The starting design is a 118-residue nanobody directed at a glutamine cyclotransferase from Pseudomonadota, whose sequence here may represent a single domain. Residues are numbered sequentially along each chain, not by an antibody scheme.

Target: MTTDAGTAFDGEHLWQIAEDRINQIRLLDGNIVRSIPAPGHGGDSGLAWAEGFLWVGQHLGKVIQQVDPSDGSVLNTIQSTPS

Starting nanobody: QVQLQESGGGLVQAGGSLRLSCAASGYTSSIILTGWYRQAPGKEREFVAAITRDGYTGYADSVKGRFTISRDNAKNTVYLQMNSLKPEDTAVYYCAAFDSLSLSWKYWGQGTQVTVSS

Predicted structure:
């Protein structure tokens, strides 16, 4: 898994896609302080942080999903624009 | 190899300003954050600010509103603009680079002293 494509910084912690999870990482020691389910189940292709939420790309489904960072629930699904 | 070199430290009066620079070279794609830590005598090293490659920033609460981190990608240089300086900002300031493969601040500069007198 490419960690560069699947990371996001929220201003305090790093978030990283790892297999079927998204982990919140403490920068000081690299320890996982929270782990939530990744909505794409290993097919997650990108991660971003905006407006207090995680935004997870799904290459095969051509969608971007808004994820609650507290528990991993999918709050909204947006179709990715072609080309 | 990754190398970091800080500059811009010095002595300044309380209320004053300094700008620190961190010249970076040798970054690989796994270096996802560049940031600043500081360490005062007898204290633990503490986080100050960090910036992503695309410019997203984060700050320690103690410096929010006073310090601004920025980067010039053409020069591979990260800056820390420090305004409204206080004596408690006195410390050695270190530039550091966070490696996503090791999930650690893997690379560090030698540090630059900032002294704020009252």
């Amino acid at each position: 898994m490419t960690t560069d494509a699947g990371t996001a910084f929220d201003g305090e912690h790093l978030w990283q896609i790892a297999e079927d999870r998204i982990n919140q990482i403490r920068l000081l020691d690299g320890n996982i302080v929270r782990s939530i389910p990744a909505p794409g189940h290993g097919g997650d292709s990108g991660l971003a942080w905006a407006e207090g939420f995680l935004w997870v790309g799904q290459h095969l489904g051509k969608v971007i999903q808004q994820v609650d960072p507290s528990d991993g629930s999918v709050l909204n699904t947006i179709q990715s624009t072609p080309s | 190899q990754v190398q970091l070199q800080e500059s811009g430290g010095g002595l300044v009066q309380a209320g004053g300003s300094l700008r620190l620079s961190c010249a970076a070279s040798g970054y690989t794609s796994s270096i996802i954050l560049t940031g600043w830590y500081r360490q005062a005598p007898g204290k633990e090293r503490e986080f100050v600010a960090a910036i992503t490659r695309d410019g997203y920033t984060g700050y320690a609460d103690s410096v929010k509103g006073r310090f601004t981190i920025s980067r010039d990608n053409a020069k591979n240089t990260v800056y820390l603009q420090m305004n409204s300086l206080k004596p408690e900002d006195t410390a050695v300031y270190y530039c550091a680079a966070f490696d996503s493969l090791s999930l650690s601040w893997k690379y560090w500069g030698q540090g630059t002293q900032v002294t704020v007198s009252s």

All three of the binder's CDR loops sit against a largely hydrophobic patch of the target. In CDR1, Ile32 rests on the target's Thr7 and Leu14, and Leu33 on Phe9 and Leu27. CDR2 gathers Ala50, Thr52 and Tyr56 around Phe9, with Tyr56 also reaching Asp10 and Trp49. From CDR3, Phe98 covers Leu14 and Leu27, Leu103 meets Ile25, and Ser100 hydrogen-bonds to Asp4. The binder's Trp105 both lies against Leu27 and hydrogen-bonds to its backbone.

Every structure and change in binding described here is computed, not measured.

## Mutant 1: Leu101Gln

The binder's Leu101 lies in CDR3 and has no lasting contact with the target. The Leu101Gln mutant brings no predicted gain or loss, so the starting design remains the current lead. Glutamine finds no steady partner either, and a side chain outside the interface can apparently turn polar at little cost.

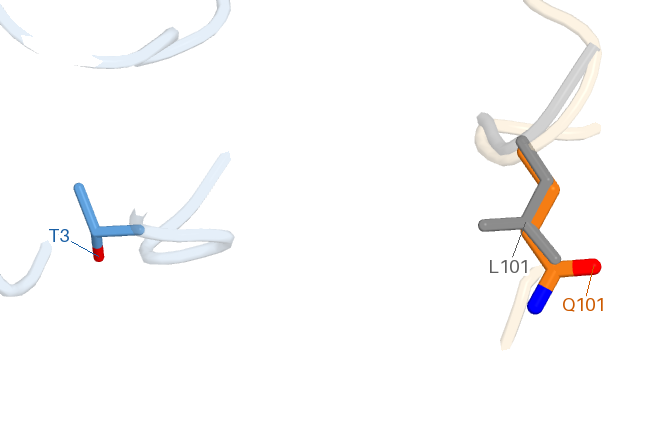
Leu101Gln near the target's Thr3, with the old side chain in gray, the new one in orange and target residues in blue. The close-ups each come from a single predicted structure, whose polar contacts are dashed; the discussion ignores those that don't recur across predictions.

## Mutant 2: Ser29Ala

Ser29, in CDR1, only grazes the target's Asp4. For Ser29Ala, predicted affinity is similar to that of the current lead, and the replacement is not kept. Alanine makes no regular contact, which suggests that the serine hydroxyl contributes little.

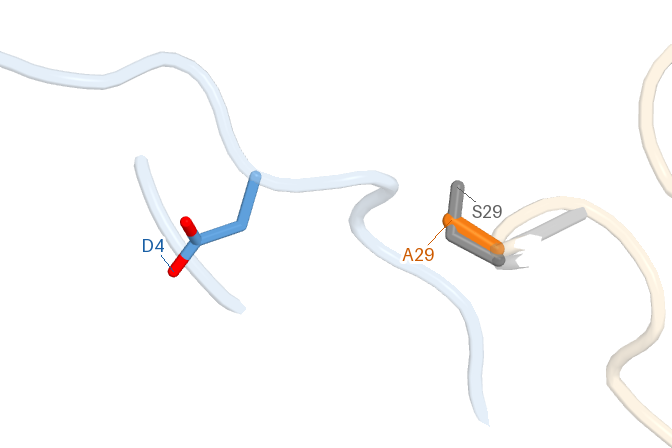
Ser29Ala beside the target's Asp4.

## Mutant 3: Arg53Gly

Arg53, in CDR2, has no stable partner on the target. If the binder undergoes Arg53Gly, the complex is predicted to form more readily, and this mutant becomes the current lead.

Glycine itself just brushes the target's Met1, Thr2 and Thr3. The larger changes are nearby, where the binder's Tyr27 and Thr34 now meet Met1 and its Asp54 meets Thr3. Removing a long, charged side chain probably lets the target's N-terminus settle against the binder.

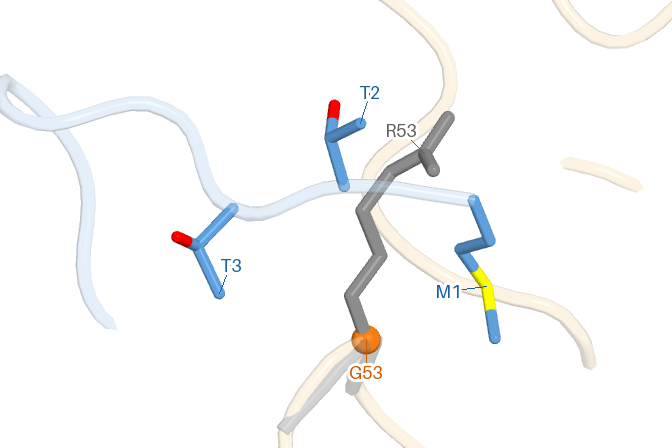
Arg53Gly with the target's Met1, Thr2 and Thr3.

## Mutant 4: Ile32Asn

In the current lead, Ile32 of CDR1 lies against the target's Asp4, Thr7 and Leu14. The Ile32Asn mutant is predicted to bind far less strongly and is dropped.

Asparagine makes only glancing contact with Thr3 and Asp4, and the newly acquired packing of Tyr27, Thr34 and Asp54 against the N-terminus disappears. A polar amide is probably a poor substitute for hydrocarbon beside Leu14.

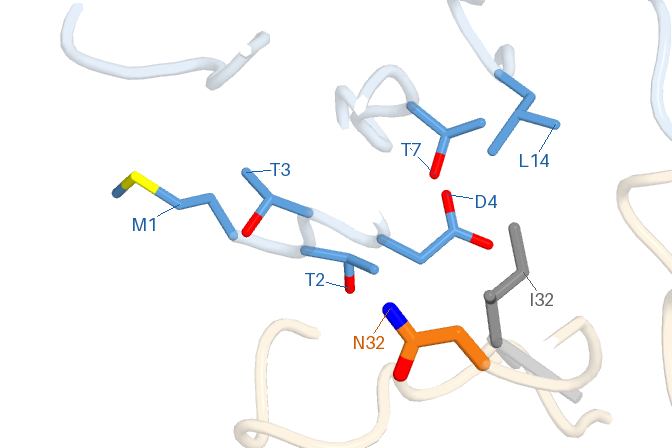
Ile32Asn with the target's Met1 through Asp4, Thr7 and Leu14.

## Mutant 5: Leu103His

Leu103, in CDR3, rests on Ile25 in a strand of the target. The Leu103His mutant is predicted to bind much worse and is discarded. No reliable bound arrangement emerges, so its contacts cannot be described. A flat, polar imidazole may be unable to reproduce the close fit of two aliphatic side chains.

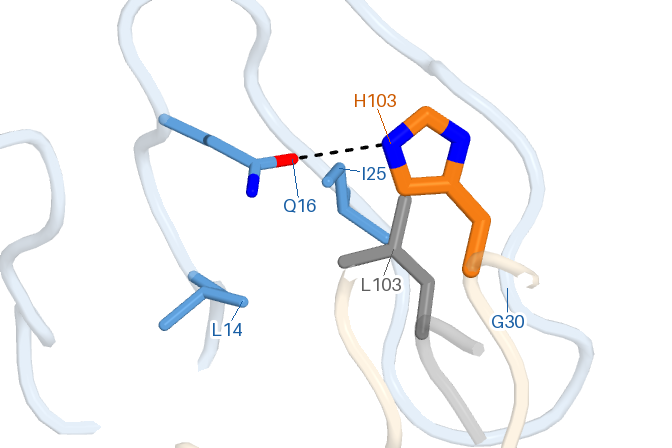
Leu103His among the target's Leu14, Gln16, Ile25 and Gly30.

## Mutant 6: Leu103Pro

Proline now replaces the same leucine, the binder's partner for Ile25. Computed affinity for Leu103Pro is far below that of the current lead, and leucine stays. Again the complex cannot be modelled with confidence. Proline is nonpolar, but it has a shorter reach and restricts the backbone, either of which could spoil the fit of CDR3.

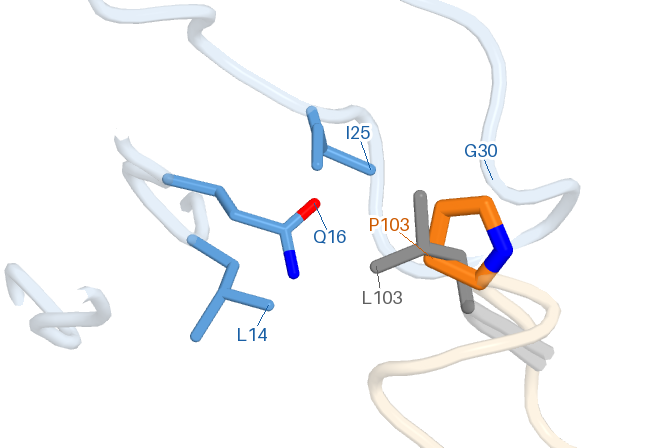
Leu103Pro with the target's Leu14, Gln16, Ile25 and Gly30.

## Mutant 7: Leu33Phe

Leu33 of CDR1 bridges the target's Phe9 and Leu27. With Leu33Phe, the complex is expected to form far less readily, and the replacement is rejected. The mutant has no dependable placement on the target. Since phenylalanine is also hydrophobic, the likely difficulty is shape: a rigid ring may not fit where leucine does.

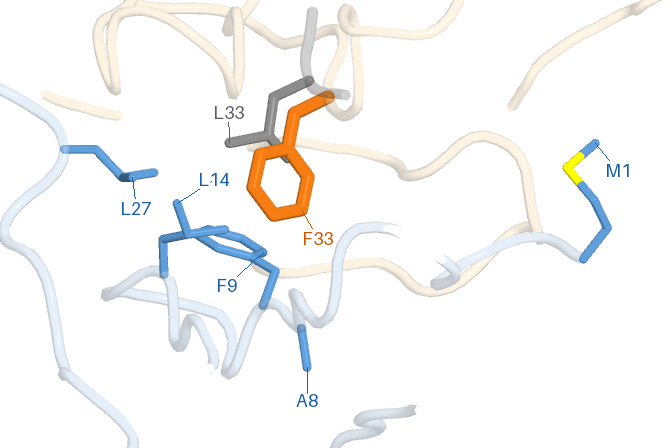
Leu33Phe with the target's Phe9, Leu14, Leu27 and neighboring residues.

## Mutant 8: Thr52Ala

Thr52 is one of the CDR2 residues against the target's Phe9. The Thr52Ala mutant is predicted to bind more strongly and becomes the current lead, retaining Gly53.

Alanine preserves the contact with Phe9, and the binder's Tyr56 gains one with Gly11. Meanwhile, Thr34 loses touch with Met1 and Asp54 with Thr3. A small side chain without a hydroxyl may seat CDR2 more comfortably on the aromatic ring, though this exchange of contacts does not fully explain the gain.

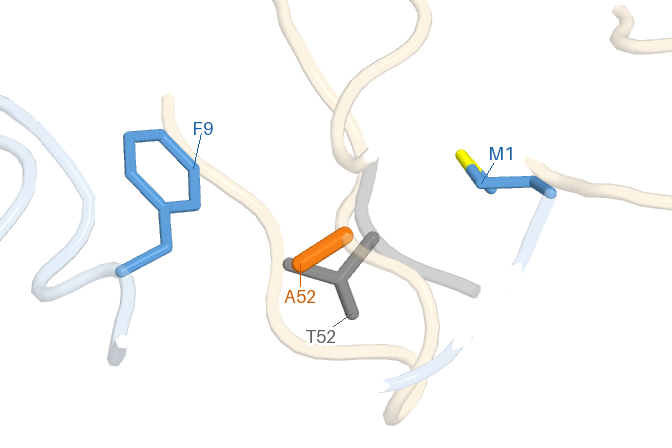
Thr52Ala with the target's Met1 and Phe9.

## Mutant 9: Leu103Glu

This replacement puts an acid in place of the CDR3 leucine that covers the target's Ile25. The Leu103Glu mutant is predicted to bind far worse and is set aside.

Glutamate only skims Gln16, Ile25, Asp29 and Gly30. The binder's Phe98 gains contact with Leu14, while its Tyr56 loses a hydrogen bond that the current lead makes to Trp49. A carboxylate is ill suited to covering isoleucine and may be repelled by Asp29. Like histidine and proline, it probably fails to supply leucine's nonpolar fit.

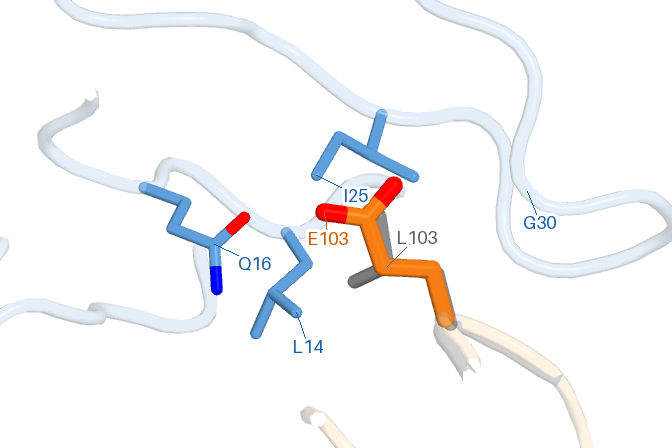
Leu103Glu with the target's Leu14, Gln16, Ile25 and Gly30.

## Mutant 10: Gly58Asp

Gly58, in CDR2, lightly touches the target's Phe9 and Gly11. Predicted affinity for Gly58Asp is much lower than for the current lead, which stands. No trustworthy complex is obtained. There may be little room for a side chain here, and the target's nearby Asp10 and Glu12 could make a negative charge especially unwelcome.

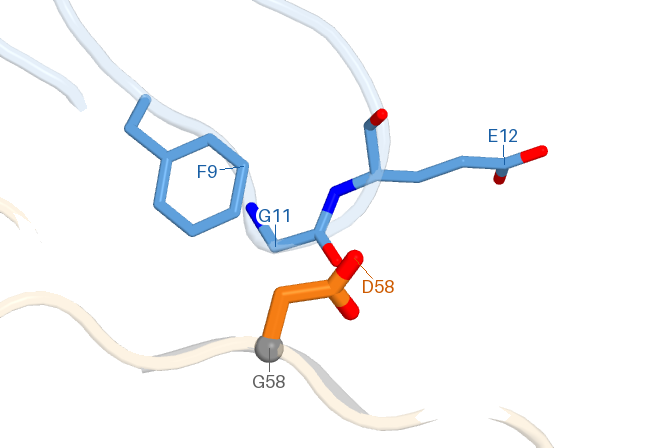
Gly58Asp laid onto the earlier design's pose, with the target's Phe9, Gly11 and Glu12.

## Mutant 11: Leu33Gly

Here the CDR1 side chain spanning the target's Phe9 and Leu27 is removed altogether. If the binder undergoes Leu33Gly, the complex is predicted to form much less readily, so leucine is retained. The binding arrangement is again uncertain. Glycine probably leaves a cavity and loosens the loop. Taken with Leu33Phe, this suggests that the site needs filling by a side chain of about leucine's size and shape.

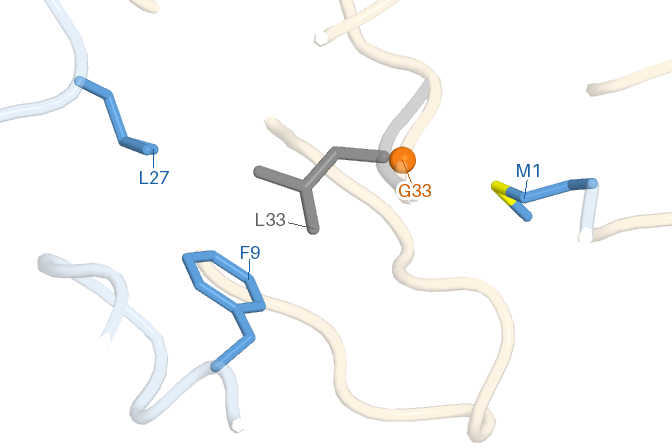
Leu33Gly laid onto the earlier design's pose, with the target's Met1, Phe9 and Leu27.

## Mutant 12: Ile32Val

Ile32, which contacts the target's Thr7 and Leu14 in the current lead, is shortened by one carbon. The Ile32Val mutant is predicted to bind more strongly and becomes the current lead, carrying Ala52 and Gly53 with it.

Valine lies against Asp4 and Leu14. The backbones of the binder's Thr28 and Ser100 gain hydrogen bonds to Thr2 and Gln16, respectively, and Phe98 gains packing on Leu14. A backbone-to-backbone bond between Ile31 and the target's Thr2 is lost. Valine keeps the nonpolar, β-branched character that asparagine lacks, and its smaller size may let CDR1 and CDR3 draw closer to the target.

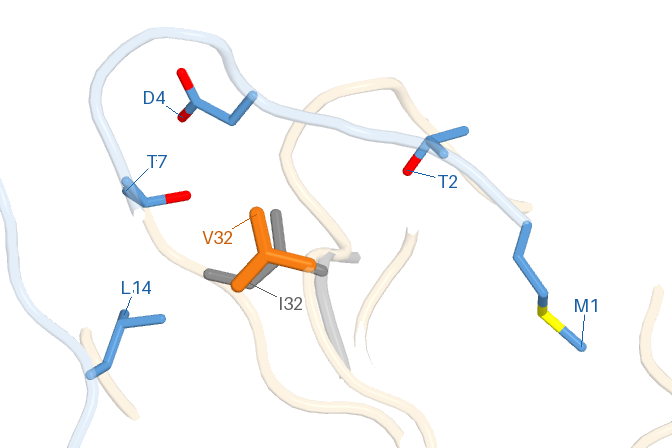
Ile32Val with the target's Met1, Thr2, Asp4, Thr7 and Leu14.

## Mutant 13: Gly58Arg

A long, basic side chain replaces the CDR2 glycine that brushes the target's Phe9 and Gly11. The Gly58Arg mutant is computed to bind far worse and is dropped.

Arginine packs against Phe9, Gly11 and Glu12 and hydrogen-bonds to the Glu12 backbone, while the binder's Phe47 reaches Leu28. However, Ala50 leaves Phe9, and Tyr56 loses its bond to Trp49. The new contacts seem to come at the price of displacing CDR2. With both charges disfavored, bulk is the likelier common cause.

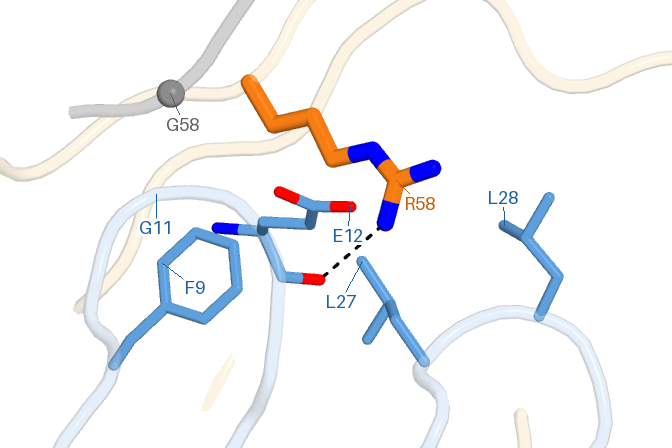
Gly58Arg with the target's Phe9, Gly11, Glu12, Leu27 and Leu28.

## Mutant 14: Gly58Asn

The same glycine, at the edge of the target's Phe9 and Gly11, becomes a neutral amide. Modelled affinity for Gly58Asn is far lower than for the current lead, and glycine stays.

Asparagine presses on Phe9 and Gly11, but Ala50 again parts from Phe9 and Tyr56 loses its hydrogen bond to Trp49. The same losses from an uncharged residue support the inference that a side chain here obstructs close approach.

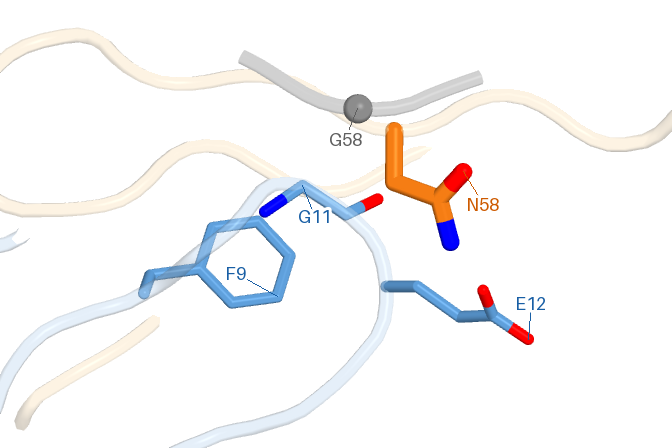
Gly58Asn with the target's Phe9, Gly11 and Glu12.

## Mutant 15: Tyr27Arg

Tyr27, in CDR1, lies against the target's Met1. With Tyr27Arg, the complex is predicted to form about as readily, and the current lead is unchanged.

Arginine has no persistent contact. Instead, the binder's Asn76 hydrogen-bonds to the Met1 backbone, and Ile31 regains its backbone-to-backbone bond with Thr2. The N-terminus seems able to accept alternative partners. The bond from Tyr56 to Trp49 also disappears, so its loss alone is unlikely to explain the large penalties at positions 58 and 103.

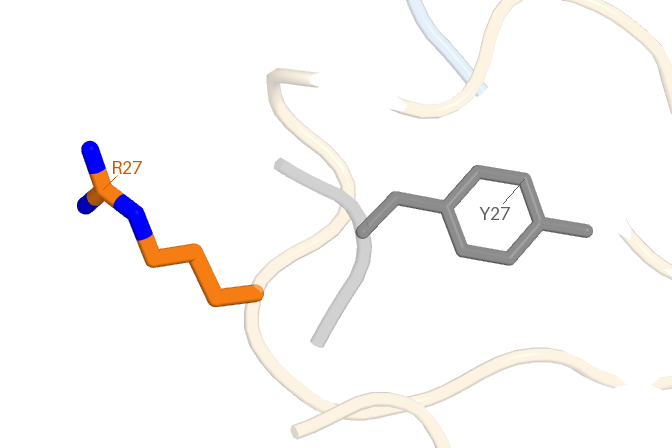
Tyr27Arg, with the old binder laid onto the new pose and no target residue close enough to be drawn.

## Mutant 16: Val32Leu

Val32 of CDR1 contacts the target's Asp4 and Leu14. The Val32Leu mutant is predicted to bind less strongly than the current lead and is not kept.

Leucine touches Thr7 and Leu14, as isoleucine did. The binder loses the hydrogen bonds from Thr28 to Thr2 and from Ser100 to Asp4, along with the packing of Phe98 on Leu14. The longer side chain probably holds its neighbors away from the target, though its nonpolar character makes for a milder predicted penalty than asparagine's.

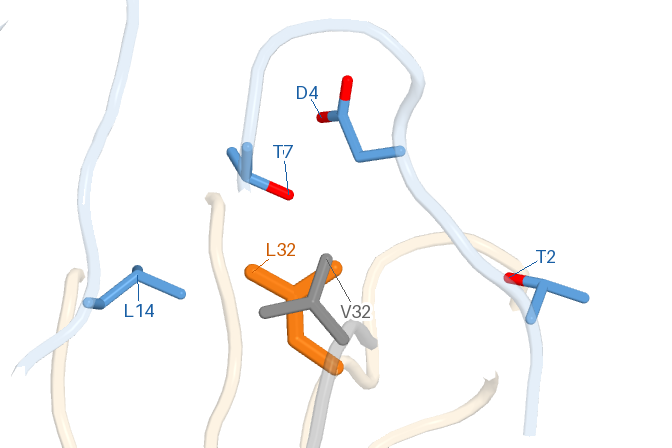
Val32Leu with the target's Thr2, Asp4, Thr7 and Leu14.

## Mutant 17: Phe98Lys

Phe98, in CDR3, covers the target's Leu14 and Leu27. The Phe98Lys mutant is expected to bind far worse and is discarded. No convincing bound structure is found. Lysine would remove a broad nonpolar surface and bring a charge up against the leucines, which plausibly accounts for the loss.

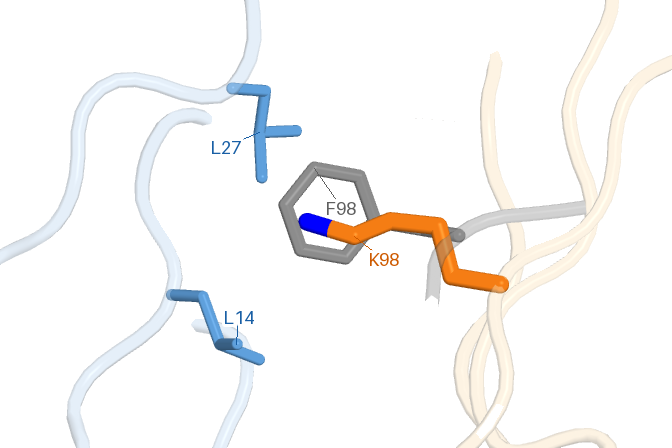
Phe98Lys laid onto the earlier design's pose, with the target's Leu14 and Leu27.

## Mutant 18: Tyr59Phe

Tyr59, in CDR2, has only marginal contact with the target's Gly11. Predicted affinity for Tyr59Phe is similar to that of the current lead, and tyrosine is retained. Phenylalanine touches Gly11 just as lightly, so the hydroxyl appears dispensable.

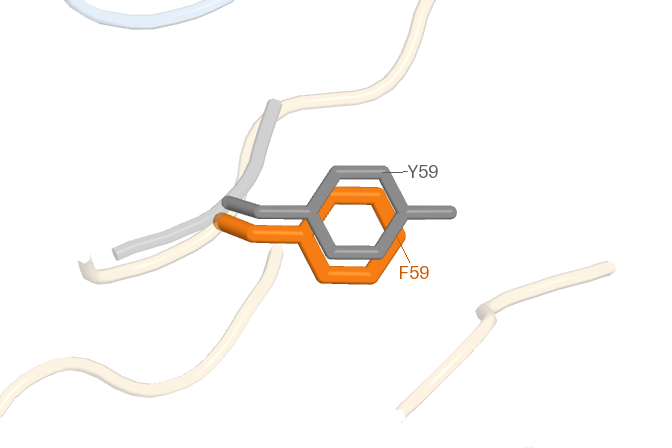
Tyr59Phe, with no target residue close enough to be drawn.

## The resulting design

The best design is Ile32Val + Thr52Ala + Arg53Gly. It is predicted to bind far better than the starting nanobody, and its interface is modelled with confidence.

Final nanobody: QVQLQESGGGLVQAGGSLRLSCAASGYTSSIVLTGWYRQAPGKEREFVAAIAGDGYTGYADSVKGRFTISRDNAKNTVYLQMNSLKPEDTAVYYCAAFDSLSLSWKYWGQGTQVTVSS

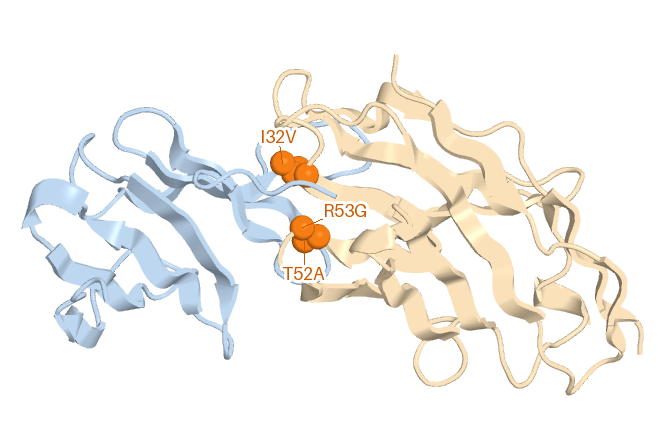
The whole final complex, with the target in pale blue, the binder in pale orange and the side chains changed from the start as orange spheres.

## What the target asks of a binder

The predictions favor closely fitted nonpolar cover for the target's Phe9, Leu14, Ile25 and Leu27. On the binder, that means leucine at 33 and 103, phenylalanine at 98, and compact valine at 32 in preference to isoleucine or leucine. Ala50, Tyr56 and Trp105 complete this surface and Ser100 adds hydrogen bonds, although no mutant tests them.

In CDR2, the predictions favor small residues: alanine at 52, and glycine at 53 and 58. Space at 53 appears to admit the target's N-terminus, whose Met1 ends up against the binder's Tyr27, Thr34, Arg71 and Val78. Each retained replacement makes a side chain smaller, whereas positions 27, 29, 59 and 101 tolerate the changes tried without predicted benefit.

The computed outcomes argue against polar or charged residues at 32, 98 and 103, proline at 103, and either a ring or a gap at 33. They also disfavor added bulk at 58, even when it makes new contacts of its own.